Interface mutations in a nanobody designed against a GCN5-related N-acetyltransferase

The target was a GCN5-related N-acetyltransferase from the Terrabacteria group: MTAPVTAALTPPATLTTDRLRLVPLGPEHLDDVMAALQHEEFQRLTGTHAHFRRADVERHLARVAAADDRADWAILRADDSAYLGEVVLNSLDAPNRSMNFRIALSGPDVVGRGYGTEATRAVVQYAFDVVRLHRLSLGVYAFNPRARRTYENCGFVHEGTERHALHWEGAWVDQHLMGMLATDPRA

The starting binder was a nanobody: EVQLLESGGGEVQPGGSLRLSCAASGFTFSGYAMSWYRQAPGKQREWVSVIDDEGLTDYAESVKGRFTISRDNAKNTLYLQMSSLRAEDTAVYYCVRLEFNYEHGSPPKRLYWGQGTLVTVKP

Residues were numbered sequentially along each chain, without an antibody scheme. In the starting model, the binder's framework lay against the target strands around Trp168 and Trp172, and its acidic CDR2 faced a helix bearing Arg146, Arg148 and Arg149. CDR3 reached target Ile103, Phe143 and Tyr151, and a helix at Glu40. All structures and outcomes came from prediction, and nothing was measured in a laboratory. Each design was made from and compared with the template, the best design up to that point.

The design with L56F and Y102L ranked lower than the starting template. In CDR2, Phe56 rested on target Pro145 and Arg149 as leucine had. In CDR3, Leu102 replaced a loosely engaged tyrosine and made a backbone hydrogen bond to target Asn144. These contacts did not explain the decline.

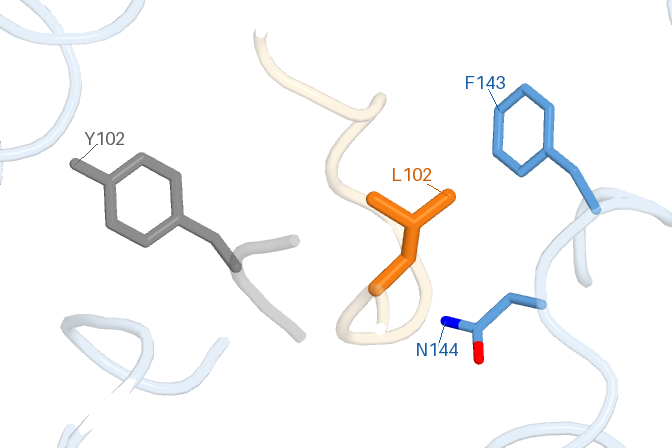
Y102L near target Phe143 and Asn144, with the old binder laid onto the new pose (old side chain gray, new orange, target residues blue). Throughout, dashed lines are the polar contacts of just the one model drawn; the text follows the consensus of the predictions, so the two can differ.

Combining D53W, D58I, H104T and K109H gave a far poorer predicted binder, which could not be placed reliably. Binder Asp53 and Asp58 had formed salt bridges with target Arg146 and Arg148, respectively. Losing both charges was a plausible cause, although the two CDR3 mutations also replaced contacting residues.

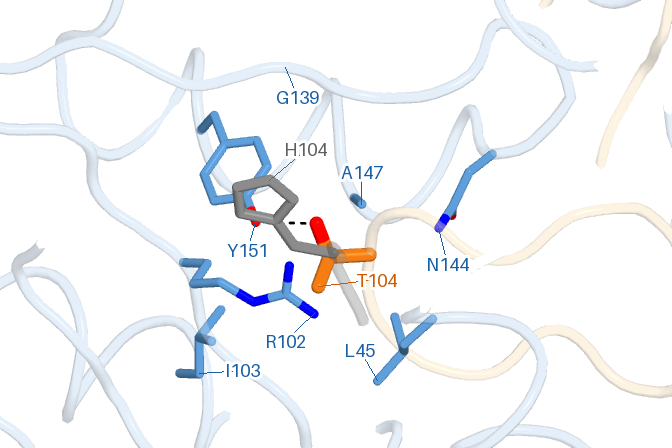
H104T with target Ile103, Asn144, Ala147 and Tyr151.

With Y102F and E103A, the nanobody was predicted to bind far worse, and its pose was uncertain. Binder Tyr102 had only grazed the target, whereas Glu103 had lain against target Leu105. The loss of the glutamate may have mattered, but it could not be separated from that of the tyrosine hydroxyl.

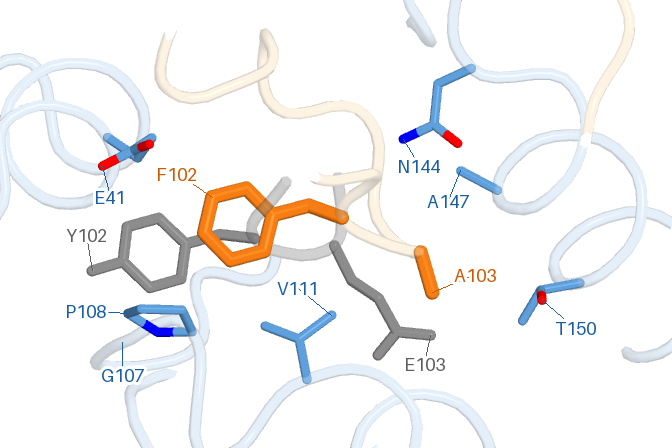
Y102F and E103A with target Gly107, Val111 and Asn144.

S35N, D58R, L98D and N101F together ranked far lower and yielded no dependable complex. Of the residues replaced, only Asp58 had been firmly engaged, with target Arg148 and His176. An arginine there would probably be repelled by Arg148, while Asp98 would bring a charge near the nonpolar ring of target Phe143.

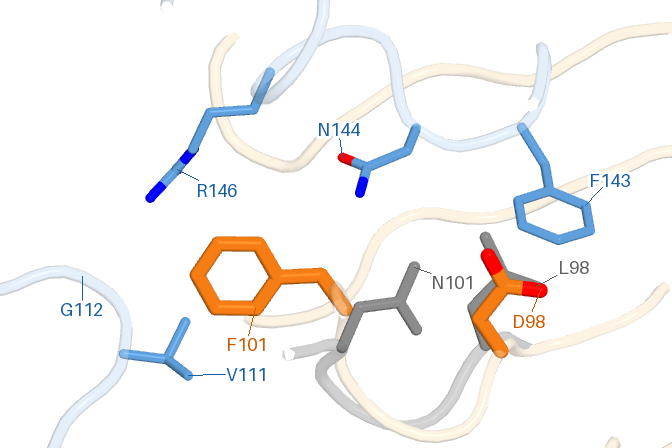
N101F and L98D laid onto the earlier pose, near target Val111, Phe143 and Asn144.

The pair L56V and Y102H made a poorer predicted binder. Binder Leu56 had covered target Pro145 and Arg149, which the shorter valine might reach less easily. With no trustworthy pose, however, neither mutation could be singled out.

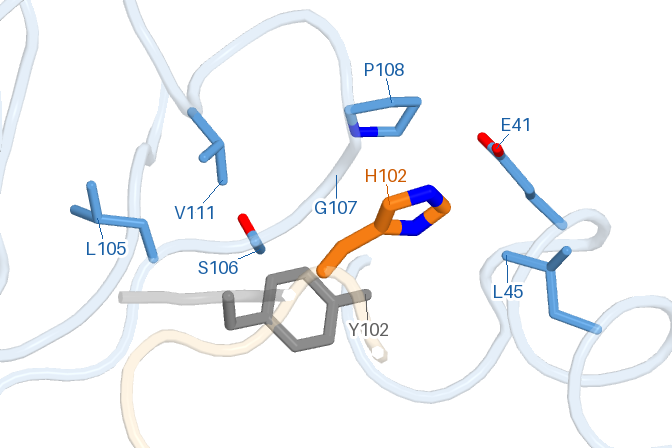
Y102H with target Leu105, Gly107 and Val111.

A design carrying V50I, L98A, Y102W and S106D ranked far lower, and its placement was unresolved. Binder Val50 had sat against target Phe143 and Pro145, where isoleucine might have been crowded. The other three residues had made only marginal contact, and the cause remained unclear.

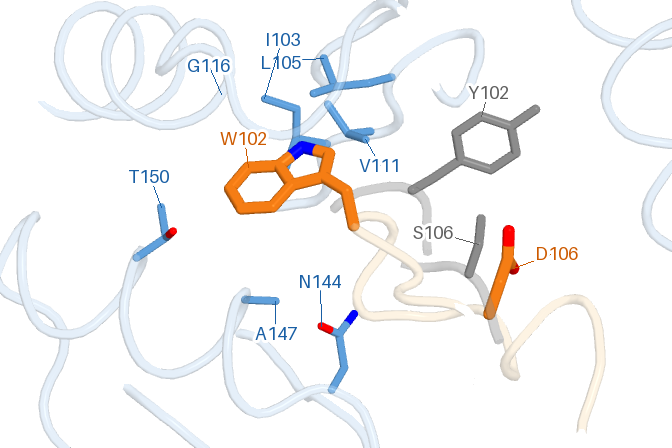
Y102W and S106D with target Ile103, Leu105 and Asn144.

N101V with Y102L was predicted to bind worse. Both original residues had skimmed the target near Asn144, and the new model was too uncertain to show what their nonpolar replacements did.

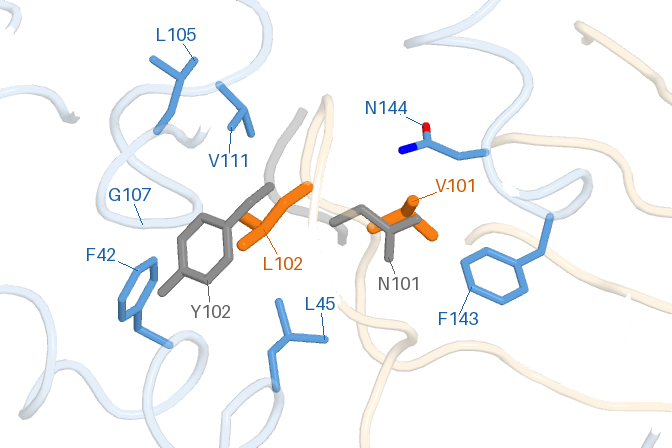
Y102L and N101V with target Val111, Phe143 and Asn144.

Introducing E54W and H104F lowered the ranking. Binder Phe104 kept the histidine's contacts with target Ile103 and Tyr151 and extended to Leu105, Gly116, Ala147 and Thr150. Binder Trp54 still leaned on target Arg146 but could not form the glutamate's salt bridge. The lost charge pair may have outweighed the added packing.

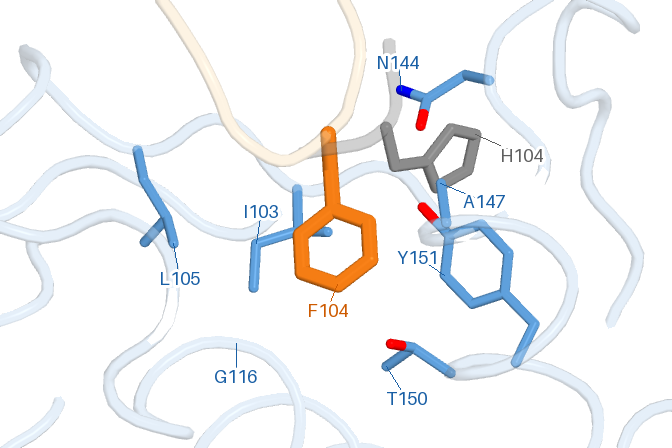
H104F among target Ile103, Leu105, Ala147 and Tyr151.

The pair K109S and L111M made a better predicted binder. Binder Lys109 had lain against target Glu40 and Gln43, whereas Ser109 sat on Glu41 and made a backbone hydrogen bond to Arg44. Binder Met111 retained the leucine's contact with target Glu169 but not with Trp168. Elsewhere, binder Asn101 gained a hydrogen bond to target Glu41, and binder His104 and Pro107 reached target Ala147 and Phe143, respectively. A smaller residue at 109 may have let CDR3 settle differently, though neither mutation was tested alone. Both were carried forward in the new template.

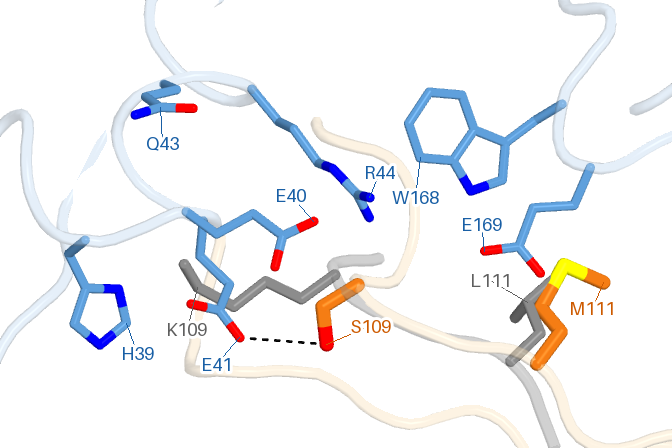
K109S and L111M with target Glu40, Glu41, Arg44 and Glu169.

Against this template, L56W, H104Y, P107E and S109E ranked far lower, with no reliable pose. Binder Pro107 had nestled against target Phe143 and Trp168, an aromatic surface ill suited to a carboxylate, and Glu109 would face target Glu41. Either charge, or the added bulk at 56 and 104, could have been responsible.

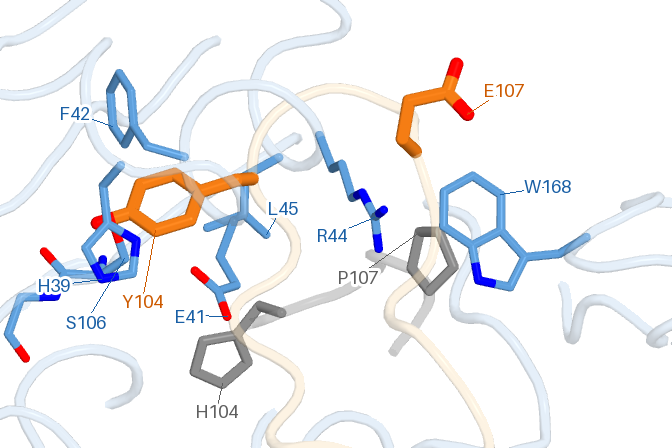
H104Y and P107E laid onto the earlier pose, near target Arg44, Leu45 and Trp168.

The design with S109E and R110H was predicted to bind far worse and could not be positioned with confidence. Binder Ser109 had contacted target Glu41, while Arg110 had brushed target Arg44 and Glu169. Adding an acid and removing a positive charge probably made this stretch less compatible with the target's glutamates.

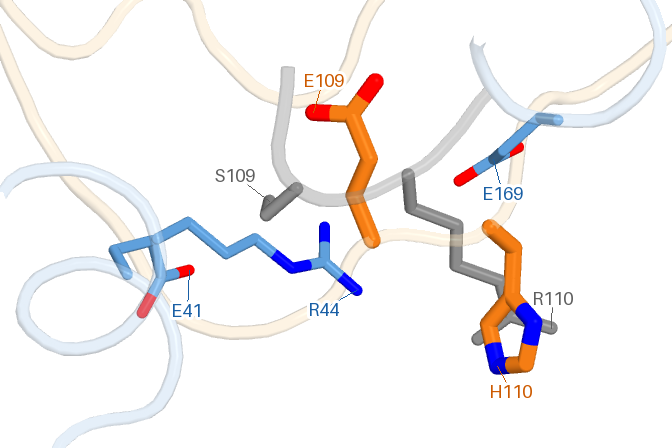
S109E and R110H laid onto the earlier pose, near target Glu41, Arg44 and Glu169.

Y102M and S106V produced a poorer predicted binder. Ser106 of the template had packed against target Leu45, but Val106 only grazed Tyr141 and Phe143, and residue 102 remained peripheral. Binder Asn101 also lost its hydrogen bond to target Glu41, suggesting that the loop had eased away from that helix.

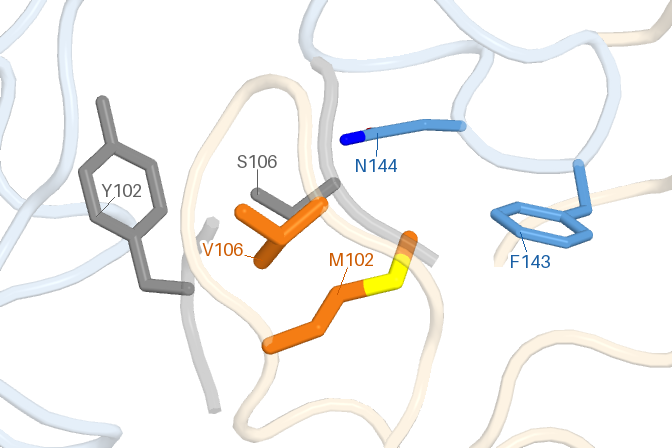
Y102M and S106V near target Phe143 and Asn144, with the old binder laid onto the new pose.

Y102W combined with H104V ranked far lower. Binder Trp102 met target Gly107, while Val104 kept the contact with target Ile103 but exchanged Ala147 and Thr150 for Leu105. The bond from binder Asn101 to target Glu41 was again absent. These modest shifts did not readily account for so large a fall.

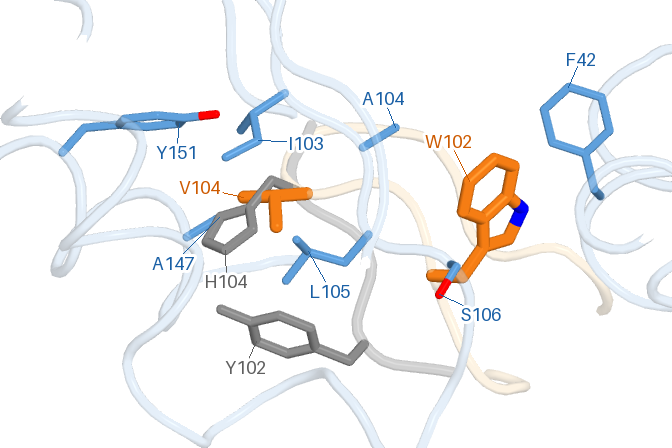
H104V and Y102W with target Ile103, Leu105 and Tyr151.

With Y102Q and S109K, predicted binding was worse. Binder Gln102 scarcely reached target Val111. The restored Lys109 hovered near target Glu40 and Glu41 without the serine's backbone bond to Arg44, and binder Asn101 lost its bond to Glu41. This fitted a preference for serine at 109 without isolating it.

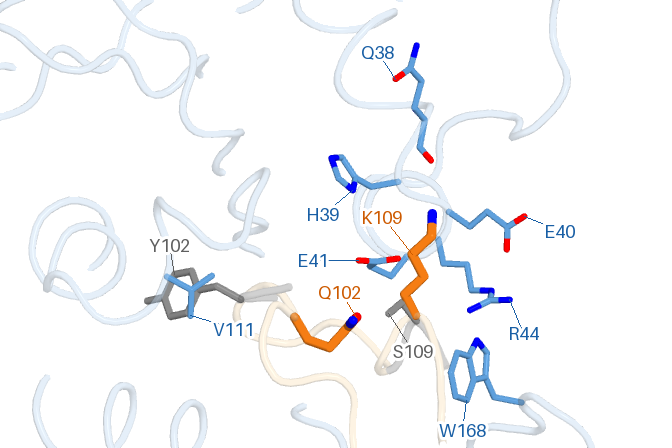
S109K and Y102Q with target Glu40, Glu41, Arg44 and Val111.

A design carrying T57I, Y102P, H104S and G105L ranked far higher. Binder Gly105 had made little contact, but leucine there packed among target Phe101, Ile103, Leu138, Val140 and Tyr151, and its backbone hydrogen-bonded to that of Ile103. Binder Ser104 traded the histidine's packing for a hydrogen bond to the backbone of target Leu105, and its own backbone bonded to Asn144. Binder Pro102, unlike the loosely held tyrosine, rested on target Val111 and Arg146 and also made a backbone bond to Asn144. Residue 57 stayed marginal, while binder Asp52 and Glu54 gained salt bridges to target Arg146 and Arg149, respectively.

Plausibly, proline restrained the loop and serine left room for leucine to fill a hydrophobic pocket, but no single mutation could be credited. The bond from binder Asn101 to target Glu41 disappeared here too, so it was evidently dispensable. All four mutations entered the template.

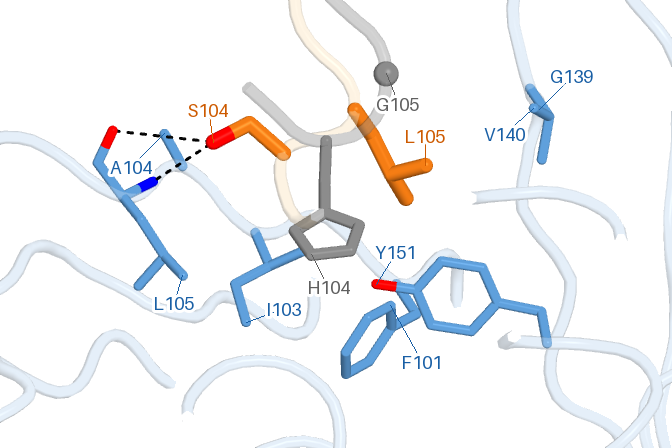
G105L and H104S with target Phe101, Ile103, Leu105, Val140 and Tyr151.

D52E, L56V, N101V and L105Y together gave a far poorer predicted binder with no credible pose. Tyrosine may have been too large or polar for the pocket that held binder Leu105. The CDR2 mutations could also have disturbed packing on target Pro145 and the salt bridge to Arg146.

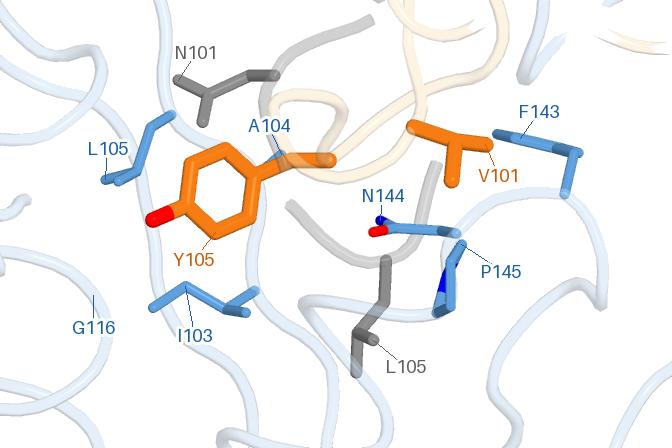
L105Y and N101V laid onto the earlier pose, near target Ile103, Leu105 and Asn144.

L105F with M111E was predicted to bind far worse. Binder Phe105 still touched target Ile103 and Tyr151, but lay toward Leu105 and Gly116 instead of Phe101, Leu138 and Val140, and lacked the backbone bond to Ile103. Binder Leu98 and Phe100 left target Phe143, and Pro102 lost its bond to target Asn144. Binder Glu111 lost the methionine's contact with target Glu169. Both a poorly fitting ring and charge repulsion were plausible causes.

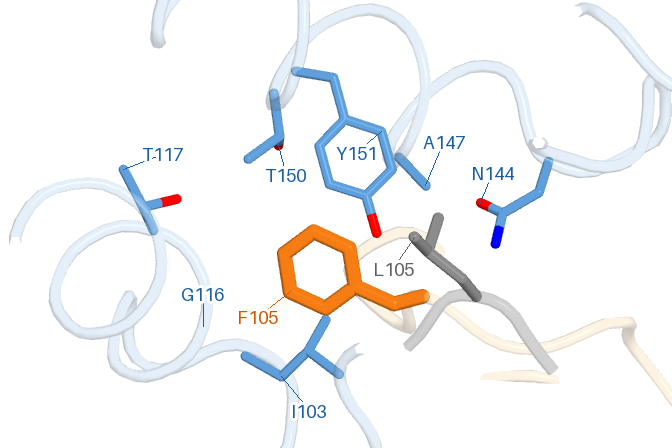
L105F with target Ile103, Gly116 and Tyr151.

The best design overall, a far better predicted binder than the start, carried T57I, Y102P, H104S, G105L, K109S and M111 in place of Leu111 (L111M): EVQLLESGGGEVQPGGSLRLSCAASGFTFSGYAMSWYRQAPGKQREWVSVIDDEGLIDYAESVKGRFTISRDNAKNTLYLQMSSLRAEDTAVYYCVRLEFNPESLSPPSRMYWGQGTLVTVKP

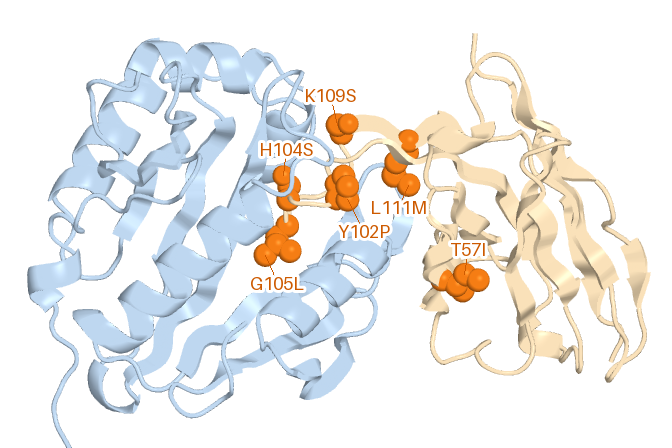
The whole final complex, with the target pale blue, the binder pale orange and side chains that differ from the start as orange spheres.

The predictions favored a binder whose CDR3 placed leucine at 105 among target Phe101, Ile103, Leu138, Val140 and Tyr151, accompanied by proline at 102 and a small polar residue at 104. Between the latter two, binder Glu103 hydrogen-bonded to the target backbone from Gly112 to Gly116, where the start of a helix would be expected to suit a carboxylate. Acidic side chains at binder positions 52, 53, 54 and 58 complemented target Arg146, Arg148 and Arg149. Nonpolar binder residues Val50, Leu98, Phe100, Pro107 and Pro108 covered the surface at target Phe143 and Trp168, and neutral residues at 109 and 111 faced target glutamates. Framework Tyr37, Gln44 to Trp47 and Trp113 also contacted the target but were never varied.

The predictions disfavored designs that removed CDR2 acids, put an aromatic ring at 104 or 105, or introduced glutamate at 107, 109 or 111. Because every design combined mutations, these preferences were better supported as combinations than as rules for single positions.